Nanobody mutations against a cupin domain-containing protein

The target is a cupin domain-containing protein from Pseudomonadota.

Target sequence: MKTAAAIAGCLFVASVQAQDMGMVRKLQENKFDAVPGMPGCIGAAVQSGDPAKGPSVILFKGKAGCVVPWHWHTPTEQVMLVSGSAKFEMKGRKGSSTVGPGGYAMMPSKHVHQFRCVSACSGFVSADAAFDIHYVDAAGKEIPPDAALAKKK

Starting nanobody, numbered sequentially along the chain: QVQLVESGGGLVQAGGSLRLSCAASGRTISGYLVAWFRQAPGKEREFVAAVSGSGSTYYADSVKGRFTISRDNAKNTVFLQMNSLKPEDTAVYYCAASTAGGFPFSPDIYPYWGQGTQVTVSS

A model of the two together, with the target as the first chain:
């Protein structure tokens, strides 16, 4: 359902109904909301798509020291860091990688990883399907967000 | 392994109130994200309200200020208090629960669903 909003206003211009003119948004125009199951130190603002239903791009911001503990997502996730520095740990890879602005990370579908804002950080996240988050314990067993986030504050 | 059973539905006149209950069995749901969805005939299932394990609440704009979601972990039960009911609130109401996080209005994050309870609001 993409384009019902202009029906009454477009009676004289039948051929331009629902024309997509694109979108430009300044950082200050974003409204950041908490996401349930995410740490309170992360805020998100949707840029395109509907993360509840399918592919999307969101802008996140995180406070310094903010940790999203070990978890996976159904979608493949791409993160493009814009400000600050962030640390990524990927299950099956030794060590961690810290990136600054311009840094890029790709987490395949269901691949377990941990994310941290080392300093206050922000970036874009592109997901190729509806967003979810599944936290895991040390044995890889899924645990509720409250259990995962209580350990990490 | 989690079973959810809704109750408290029925017929009520516009302006009235109902309290729905979602009783869980099989496992405690005290840490789960629990939500209410509703579906009117011929329409898509839509989000109503959710409560996280930590007690954070989320509401659809259409019910904000009229409905209140709460949880009683001792009873392993989640409630939906529905006040100032309108004919537009007529629907089958479903309880859903999940250990996942994400957008509470997305039905895809909920693996566990109840069978539903009918709410009918007459004018």
């Amino acid at each position: 359902m993409k384009t019902a909003a202009a029906i009454a206003g477009c009676l004289f211009v039948a051929s331009v109904q629902a024309q997509d003119m694109g979108m430009v948004r300044k950082l200050q125009e974003n409204k950041f909301d908490a996401v349930p199951g995410m740490p309170g130190c992360i805020g998100a603002a949707v840029q395109s798509g509907d993360p509840a239903k399918g592919p999307s791009v969101i802008l996140f911001k995180g406070k310094a020291g903010c940790v999203v503990p070990w978890h996976w997502h159904t979608p493949t996730e791409q993160v493009m860091l814009v400000s600050g520095s962030a640390k990524f740990e990927m299950k099956g890879r030794k060590g961690s990688s810290t990136v600054g602005p311009g840094g890029y990370a790709m987490m395949p579908s269901k691949h377990v990883h941990q994310f941290r804002c080392v300093s206050a950080c922000s970036g874009f996240v592109s997901a190729d399907a509806a967003f979810d988050i599944h936290y895991v314990d040390a044995a890889g067993k899924e645990i509720p967000p409250d259990a995962a986030l209580a350990k990490k504050k | 392994q989690v079973q959810l059973v809704e109750s408290g539905g029925g017929l009520v006149q516009a302006g009235g109130s109902l309290r729905l209950s979602c009783a869980a069995s099989g496992r405690t749901i005290s840490g789960y994200l629990v939500a209410w969805f509703r579906q009117a005939p011929g329409k898509e299932r839509e989000f109503v309200a959710a409560v996280s394990g930590s007690g954070s609440t989320y509401y659809a704009d259409s019910v904000k200020g009229r409905f209140t979601i709460s949880r009683d972990n001792a009873k392993n039960t989640v409630f939906l208090q529905m006040n100032s009911l309108k004919p537009e609130d007529t629907a089958v109401y479903y309880c859903a629960a999940s250990t996942a996080g994400g957008f509470p209005f997305s039905p895809d994050i909920y693996p566990y669903w109840g069978q539903g309870t009918q709410v009918t609001v007459s004018s």

All structures and binding effects here come from computation rather than measurement.

1. Q: What does Ser106Leu, in the binder's CDR3, do to the starting design? A: It is expected to reduce affinity sharply. Ser106 rests against the target's Ala52 and hydrogen-bonds to its backbone, whereas the leucine variant has no reliable placement on the target. Leucine lacks a hydroxyl and needs more room, so a lost bond and crowding are both plausible causes. The starting design remains the running best.

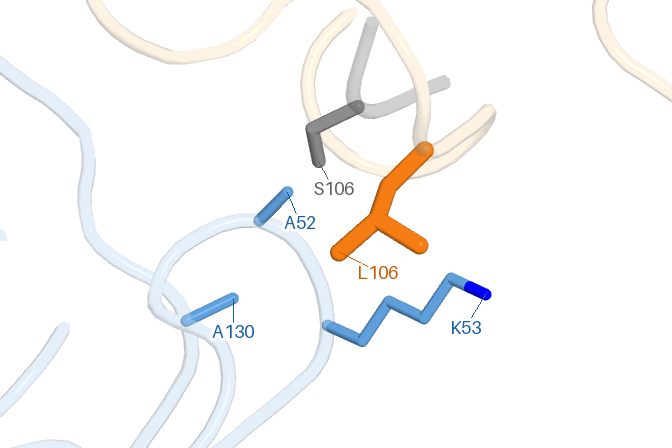
Ser106Leu is shown near Ala52, Lys53 and Ala130, with the old side chain gray, the new one orange and the target's residues blue. These views use one predicted model apiece and draw its polar contacts as dashes; the discussion ignores those that don't recur across predictions.

2. Q: How does the binder fare with Tyr58Phe/Phe103Ile, in CDR2 and CDR3? A: The modelled interface deteriorates severely. In the running best, Tyr58 leans on the target's Pro36, and Phe103 lies against Val35, Pro51 and Phe131. The variant's binding mode is uncertain. Position 58 keeps its ring and loses only a hydroxyl, while position 103 trades a broad ring for a compact, branched side chain. The second looks more disruptive, but this trial cannot separate them.

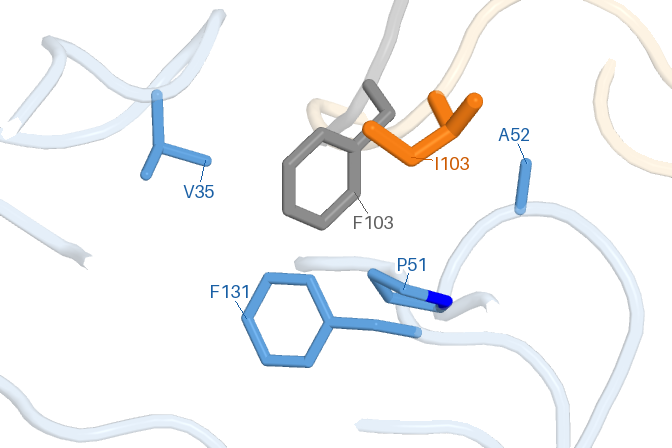
Phe103Ile is shown with the target's Val35, Pro51, Ala52 and Phe131.

3. Q: What follows from Gly102Ser in CDR3? A: A large reduction in affinity is expected. Gly102 makes a backbone-to-backbone hydrogen bond with the target's Pro36, and with serine there the complex cannot be modelled dependably. Serine has the same backbone groups, so the difficulty probably lies in shape: glycine allows close approach and backbone angles that other residues adopt poorly.

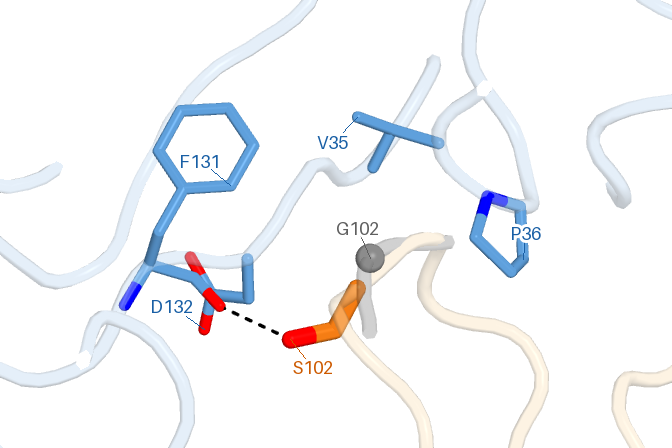
Gly102Ser is shown beside the target's Val35, Pro36, Phe131 and Asp132.

4. Q: What is the effect of Gly101Asn/Phe105Met, both in CDR3? A: The modelled interface deteriorates greatly. The backbone of Gly101 hydrogen-bonds to that of the target's Ile133, and Phe105 covers Ala52. No trustworthy arrangement emerges for the variant. Asparagine may crowd the close backbone pairing, and flexible methionine may cover alanine less well than a flat ring does. Either could be responsible.

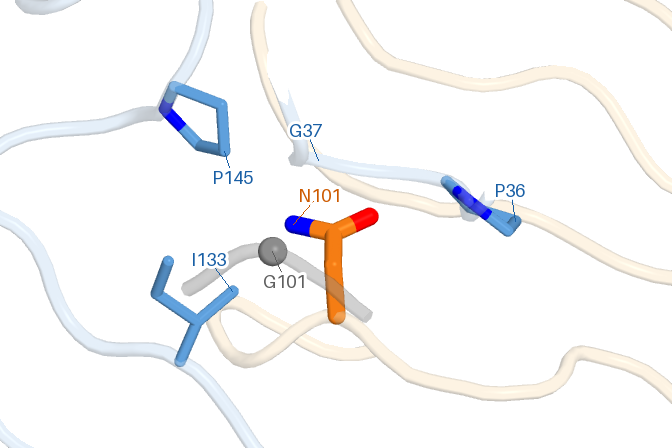
Gly101Asn is shown among the target's Pro36, Gly37, Ile133 and Pro145.

5. Q: How does Gly102Asp/Asp108Asn in CDR3 compare with the running best? A: This pair is expected to reduce affinity steeply. Before the mutations, Gly102 bonds to the backbone of the target's Pro36, while Asp108 only grazes Ala52 and Ala130. Afterwards the binder's position is unresolved. Since serine alone at 102 is enough for a large loss, the bigger, charged aspartate is the likelier cause. The effect of Asn108 remains unknown.

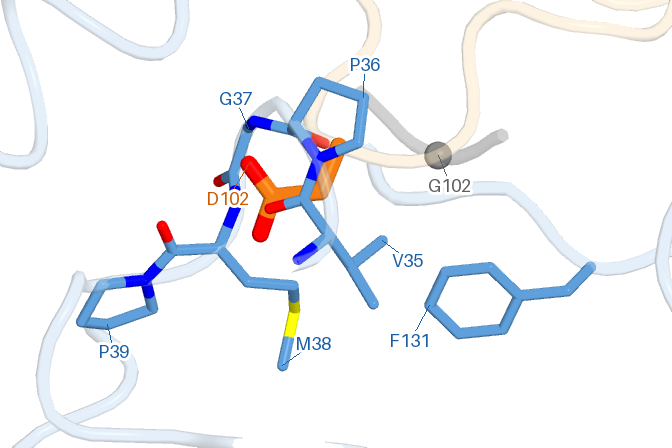
Gly102Asp, with the variant laid onto the earlier design's pose, is shown near the target's Val35, Pro36, Gly37 and Phe131.

6. Q: What happens with Ala100His/Phe103Ile in CDR3? A: Again the modelled interface deteriorates severely. Ala100 sits against the target's His134, and Phe103 against Val35, Pro51 and Phe131, but the variant yields no credible complex. A histidine ring may not fit where a methyl group does. Phe103Ile is also shared with trial 2, which raises suspicion of it, though neither trial tests it alone.

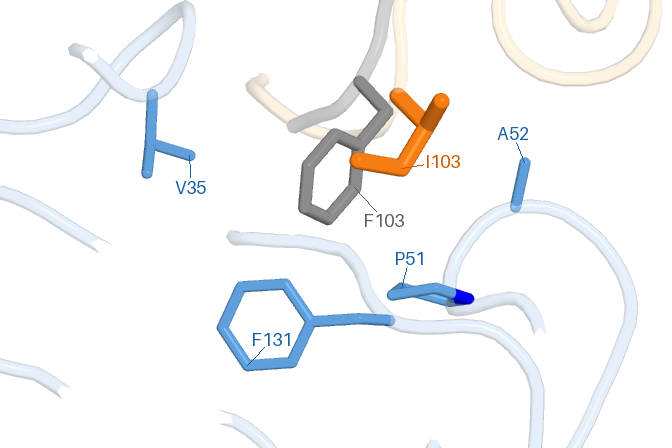
Phe103Ile is shown against the target's Val35, Pro51, Ala52 and Phe131.

7. Q: What does Ser106Met do in CDR3? A: It is expected to reduce affinity by a wide margin. The serine's hydrogen bond to the backbone of the target's Ala52 gives way to a model too uncertain to read. Methionine is unbranched and more adaptable than leucine, yet it too fares badly. Together they suggest that this position needs small size, a hydrogen-bonding side chain, or both.

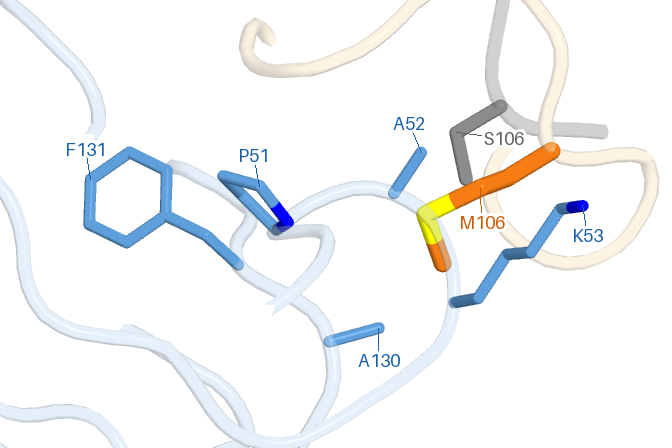
Ser106Met is shown near the target's Pro51, Ala52, Lys53 and Phe131.

8. Q: What comes of Thr99Ile in CDR3? A: It is expected to enhance affinity greatly. Thr99 hydrogen-bonds to the target's Glu142 and touches Pro144. Ile99 gives up that bond and instead nestles along Glu142, Ile143 and Pro144. Isoleucine keeps threonine's branched shape while adding nonpolar surface, which probably suits the proline ring and the carbon atoms of its neighbours. A hydrogen bond that competes with water can be worth less than such a fit. Thr99Ile is carried forward in the new running best.

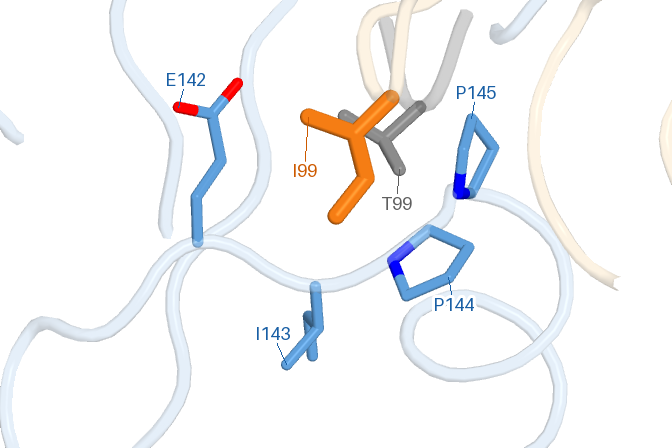
Thr99Ile is shown alongside the target's Glu142, Ile143, Pro144 and Pro145.

9. Q: How does the running best respond to Gly31Phe/Phe105Lys, in CDR1 and CDR3? A: Its modelled interface deteriorates drastically. Gly31 only brushes the target's Pro144, and Phe105 lies over Ala52. With both replaced, there is no dependable picture of the complex. A large ring at 31 may find too little space, and charged lysine is a poor chemical match for alanine's methyl group. As in trial 4, removing Phe105 accompanies a large loss without being isolated as its cause.

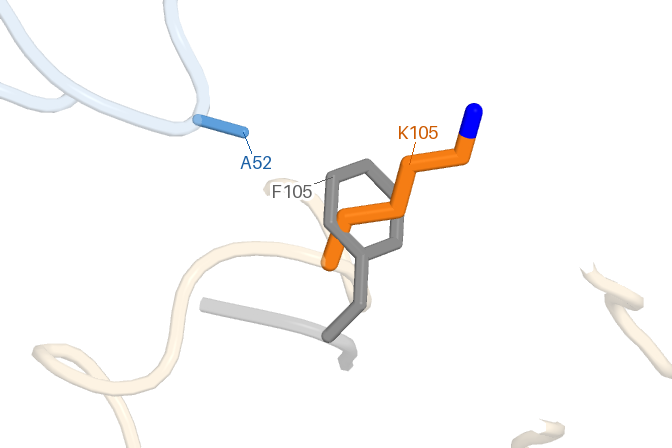
Phe105Lys is shown next to the target's Ala52.

10. Q: What is the result of Ser54Lys/Pro104Glu, in CDR2 and CDR3? A: Affinity is expected to be much reduced. Ser54 has a backbone hydrogen bond to the target's Asp146, and Pro104 rests on Pro36. The variant has no well-defined position, so there is no evidence that Lys54 pairs with the aspartate. Glutamate at 104 removes a ring that stiffens the loop and puts charge by a nonpolar contact. That could explain the result, although the lysine may contribute.

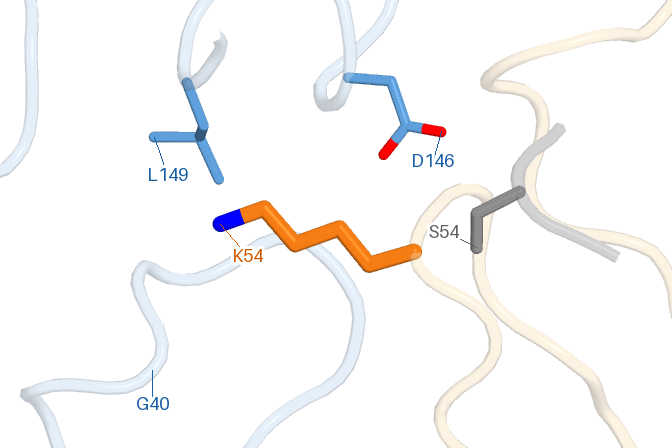
Ser54Lys is shown near the target's Gly40, Asp146 and Leu149.

11. Q: What does Asp108Trp in CDR3 bring? A: Expected affinity is essentially unchanged. In the running best, Asp108 makes only glancing contact with the target's Lys53, while Trp108 settles against Ala130. The position evidently has room for a large ring, perhaps because it lies at the edge of the interface. The added contact brings no clear gain, and the mutation is not kept.

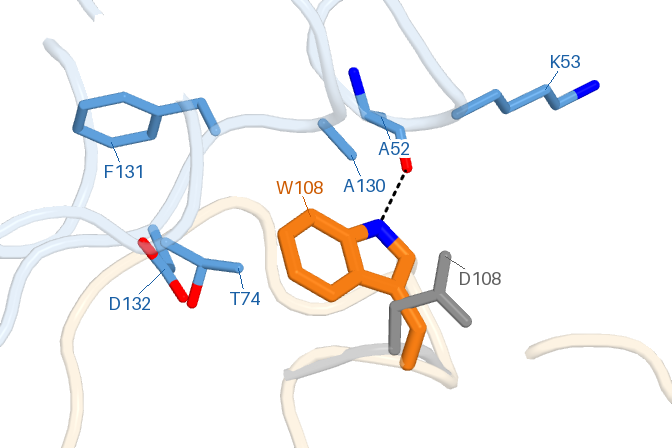
Asp108Trp is shown with the target's Lys53, Ala130, Phe131 and Asp132.

12. Q: What does Phe103Ile do on its own? A: The modelled interface deteriorates severely. In the running best, this CDR3 phenylalanine spans the target's Pro36, Pro51, Ala52 and Phe131, and the isoleucine variant cannot be placed reliably. Being hydrophobic is apparently not enough: prolines and aromatic rings pair well with a flat ring, whose reach isoleucine lacks. This mutation could by itself account for trials 2 and 6, so those say little about Tyr58Phe or Ala100His.

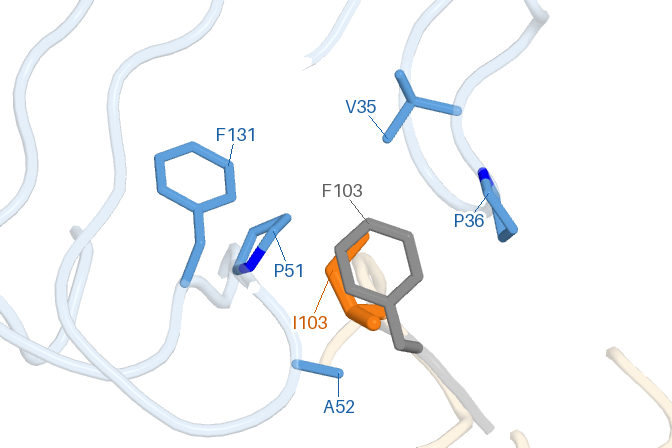
Phe103Ile is shown among the target's Pro36, Pro51, Ala52 and Phe131.

13. Q: How does Gly102Val in CDR3 turn out? A: It is expected to reduce affinity heavily. Glycine's backbone bond to the target's Pro36 is replaced by an uncertain binding mode. Polar serine, charged aspartate (with a second mutation) and nonpolar valine now all give the same result. The simplest inference is that the loop has neither the room nor the backbone geometry for a side chain here.

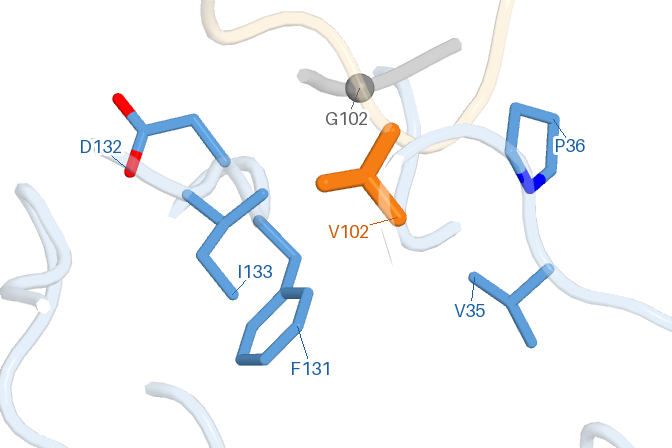
Gly102Val is shown near the target's Val35, Pro36, Phe131 and Ile133.

14. Q: What is the effect of Asp108Lys/Ile109Leu in CDR3? A: The modelled interface improves. Where Asp108 only skims the target's Lys53, Lys108 hydrogen-bonds to that residue's backbone. Where Ile109 is marginally in touch with Phe131 and Asp132, Leu109 sits firmly against Asp132. Lysine's length probably brings its amino group within reach of the backbone carbonyl, and leucine's more distant branch may fit better. Elsewhere, the binder's Ser54 loses its backbone bond to Asp146, a loss the design evidently absorbs. Neither mutation can be credited alone, and both join Thr99Ile in the running best.

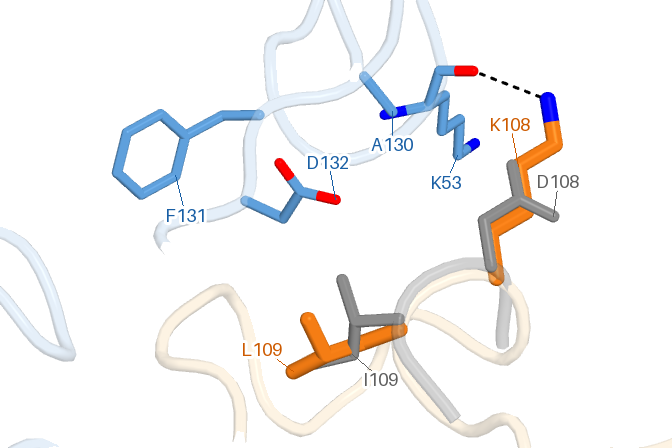
Asp108Lys/Ile109Leu is shown with the target's Lys53, Ala130, Phe131 and Asp132.

15. Q: What follows from Gly101Ile/Phe103Ile in CDR3? A: A large reduction in affinity is expected. Gly101 pairs backbone to backbone with the target's Ile133, and Phe103 fills the patch formed by Pro36, Pro51, Ala52 and Phe131. The variant's contacts cannot be read with any certainty. A branched side chain at 101 may obstruct the pairing, but Phe103Ile is already damaging alone, so the cost of losing this glycine stays unsettled.

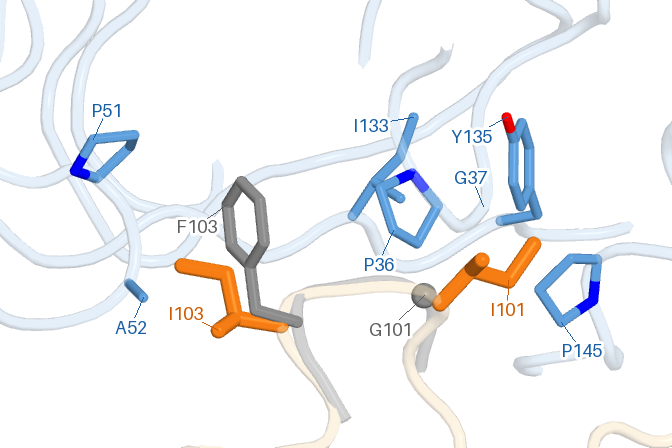
Gly101Ile/Phe103Ile, with the variant laid onto the earlier design's pose, is shown near the target's Pro36, Pro51, Ala52 and Ile133.

16. Q: How does Ser54Leu/Phe103Leu, in CDR2 and CDR3, compare with the running best? A: The modelled interface deteriorates, though less than with the Phe103Ile variants. Leu54 lies against the target's Asp146, which Ser54 now scarcely reaches. Leu103 holds on to Pro51 and Ala52 but loses the phenylalanine's contacts with Pro36 and Phe131. Leucine thus seems to fill only part of the patch, and that probably outweighs any gain at 54, where a nonpolar side chain meets a charged one. The two effects are not separated.

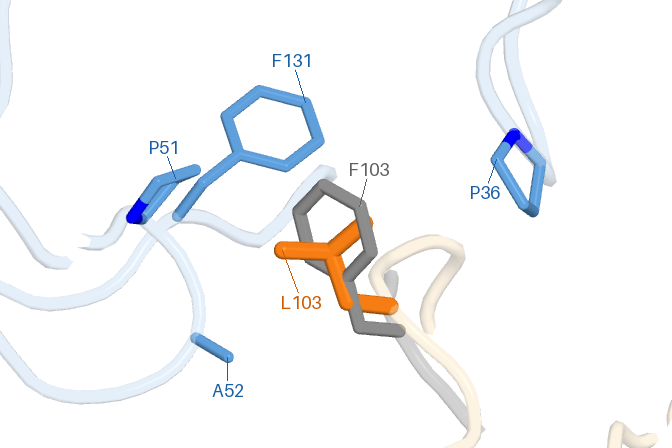
Phe103Leu is shown with the target's Pro36, Pro51, Ala52 and Phe131.

17. Q: What happens with Ile99His/Phe103Leu in CDR3? A: This pair is expected to reduce affinity sharply. Ile99 runs along the target's Glu142, Ile143 and Pro144, and Phe103 spans Pro36, Pro51, Ala52 and Phe131, whereas the variant finds no convincing placement. Leu103 still permits a defined complex in trial 16, which points to His99 as an added burden, though that trial also carries Leu54. A flat, polar histidine may be unable to reproduce isoleucine's nonpolar fit.

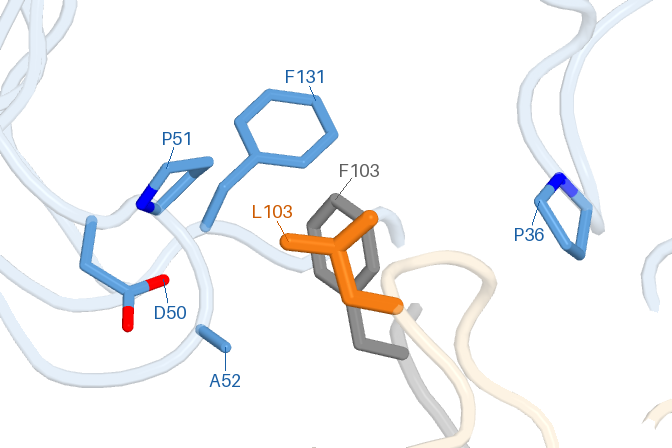
Phe103Leu is shown near the target's Pro36, Asp50, Pro51, Ala52 and Phe131.

The best design overall is that of trial 14, carrying Thr99Ile/Asp108Lys/Ile109Leu. Its interface is modelled with confidence, and it is expected to have much higher affinity than the starting nanobody.

Final sequence: QVQLVESGGGLVQAGGSLRLSCAASGRTISGYLVAWFRQAPGKEREFVAAVSGSGSTYYADSVKGRFTISRDNAKNTVFLQMNSLKPEDTAVYYCAASIAGGFPFSPKLYPYWGQGTQVTVSS

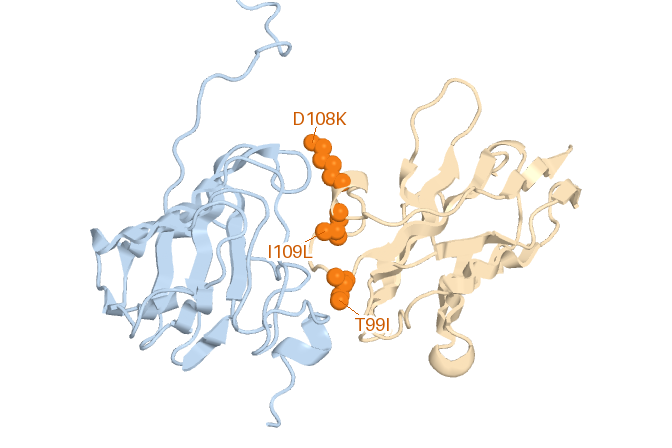
The whole final complex is shown with the target pale blue, the binder pale orange and the side chains that differ from the start as orange spheres.

For this target, the predictions favor an interface carried by CDR3. At its centre they favor Phe103, whose ring reaches across the target's Pro36, Pro51, Ala52 and Phe131, along with glycine at 102 for the backbone bond to Pro36 and a small, hydrogen-bonding serine at 106 for the backbone of Ala52. Position 99 does best with nonpolar, branched isoleucine along the target's Glu142 to Pro144. Position 108 tolerates bulk, and lysine there together with leucine at 109 adds favorable contacts with the target's Lys53 backbone and Asp132.

The binder's Ala100, Gly101, Pro104 and Phe105 meet the target's His134, Ile133, Pro36 and Ala52, respectively. Keeping the first two small and the last two as nonpolar rings is the cautious choice, although each is changed only alongside another mutation. The predictions most clearly argue against adding a side chain at 102, placing a larger hydrophobic residue at 106, or exchanging the ring at 103 for a smaller aliphatic side chain.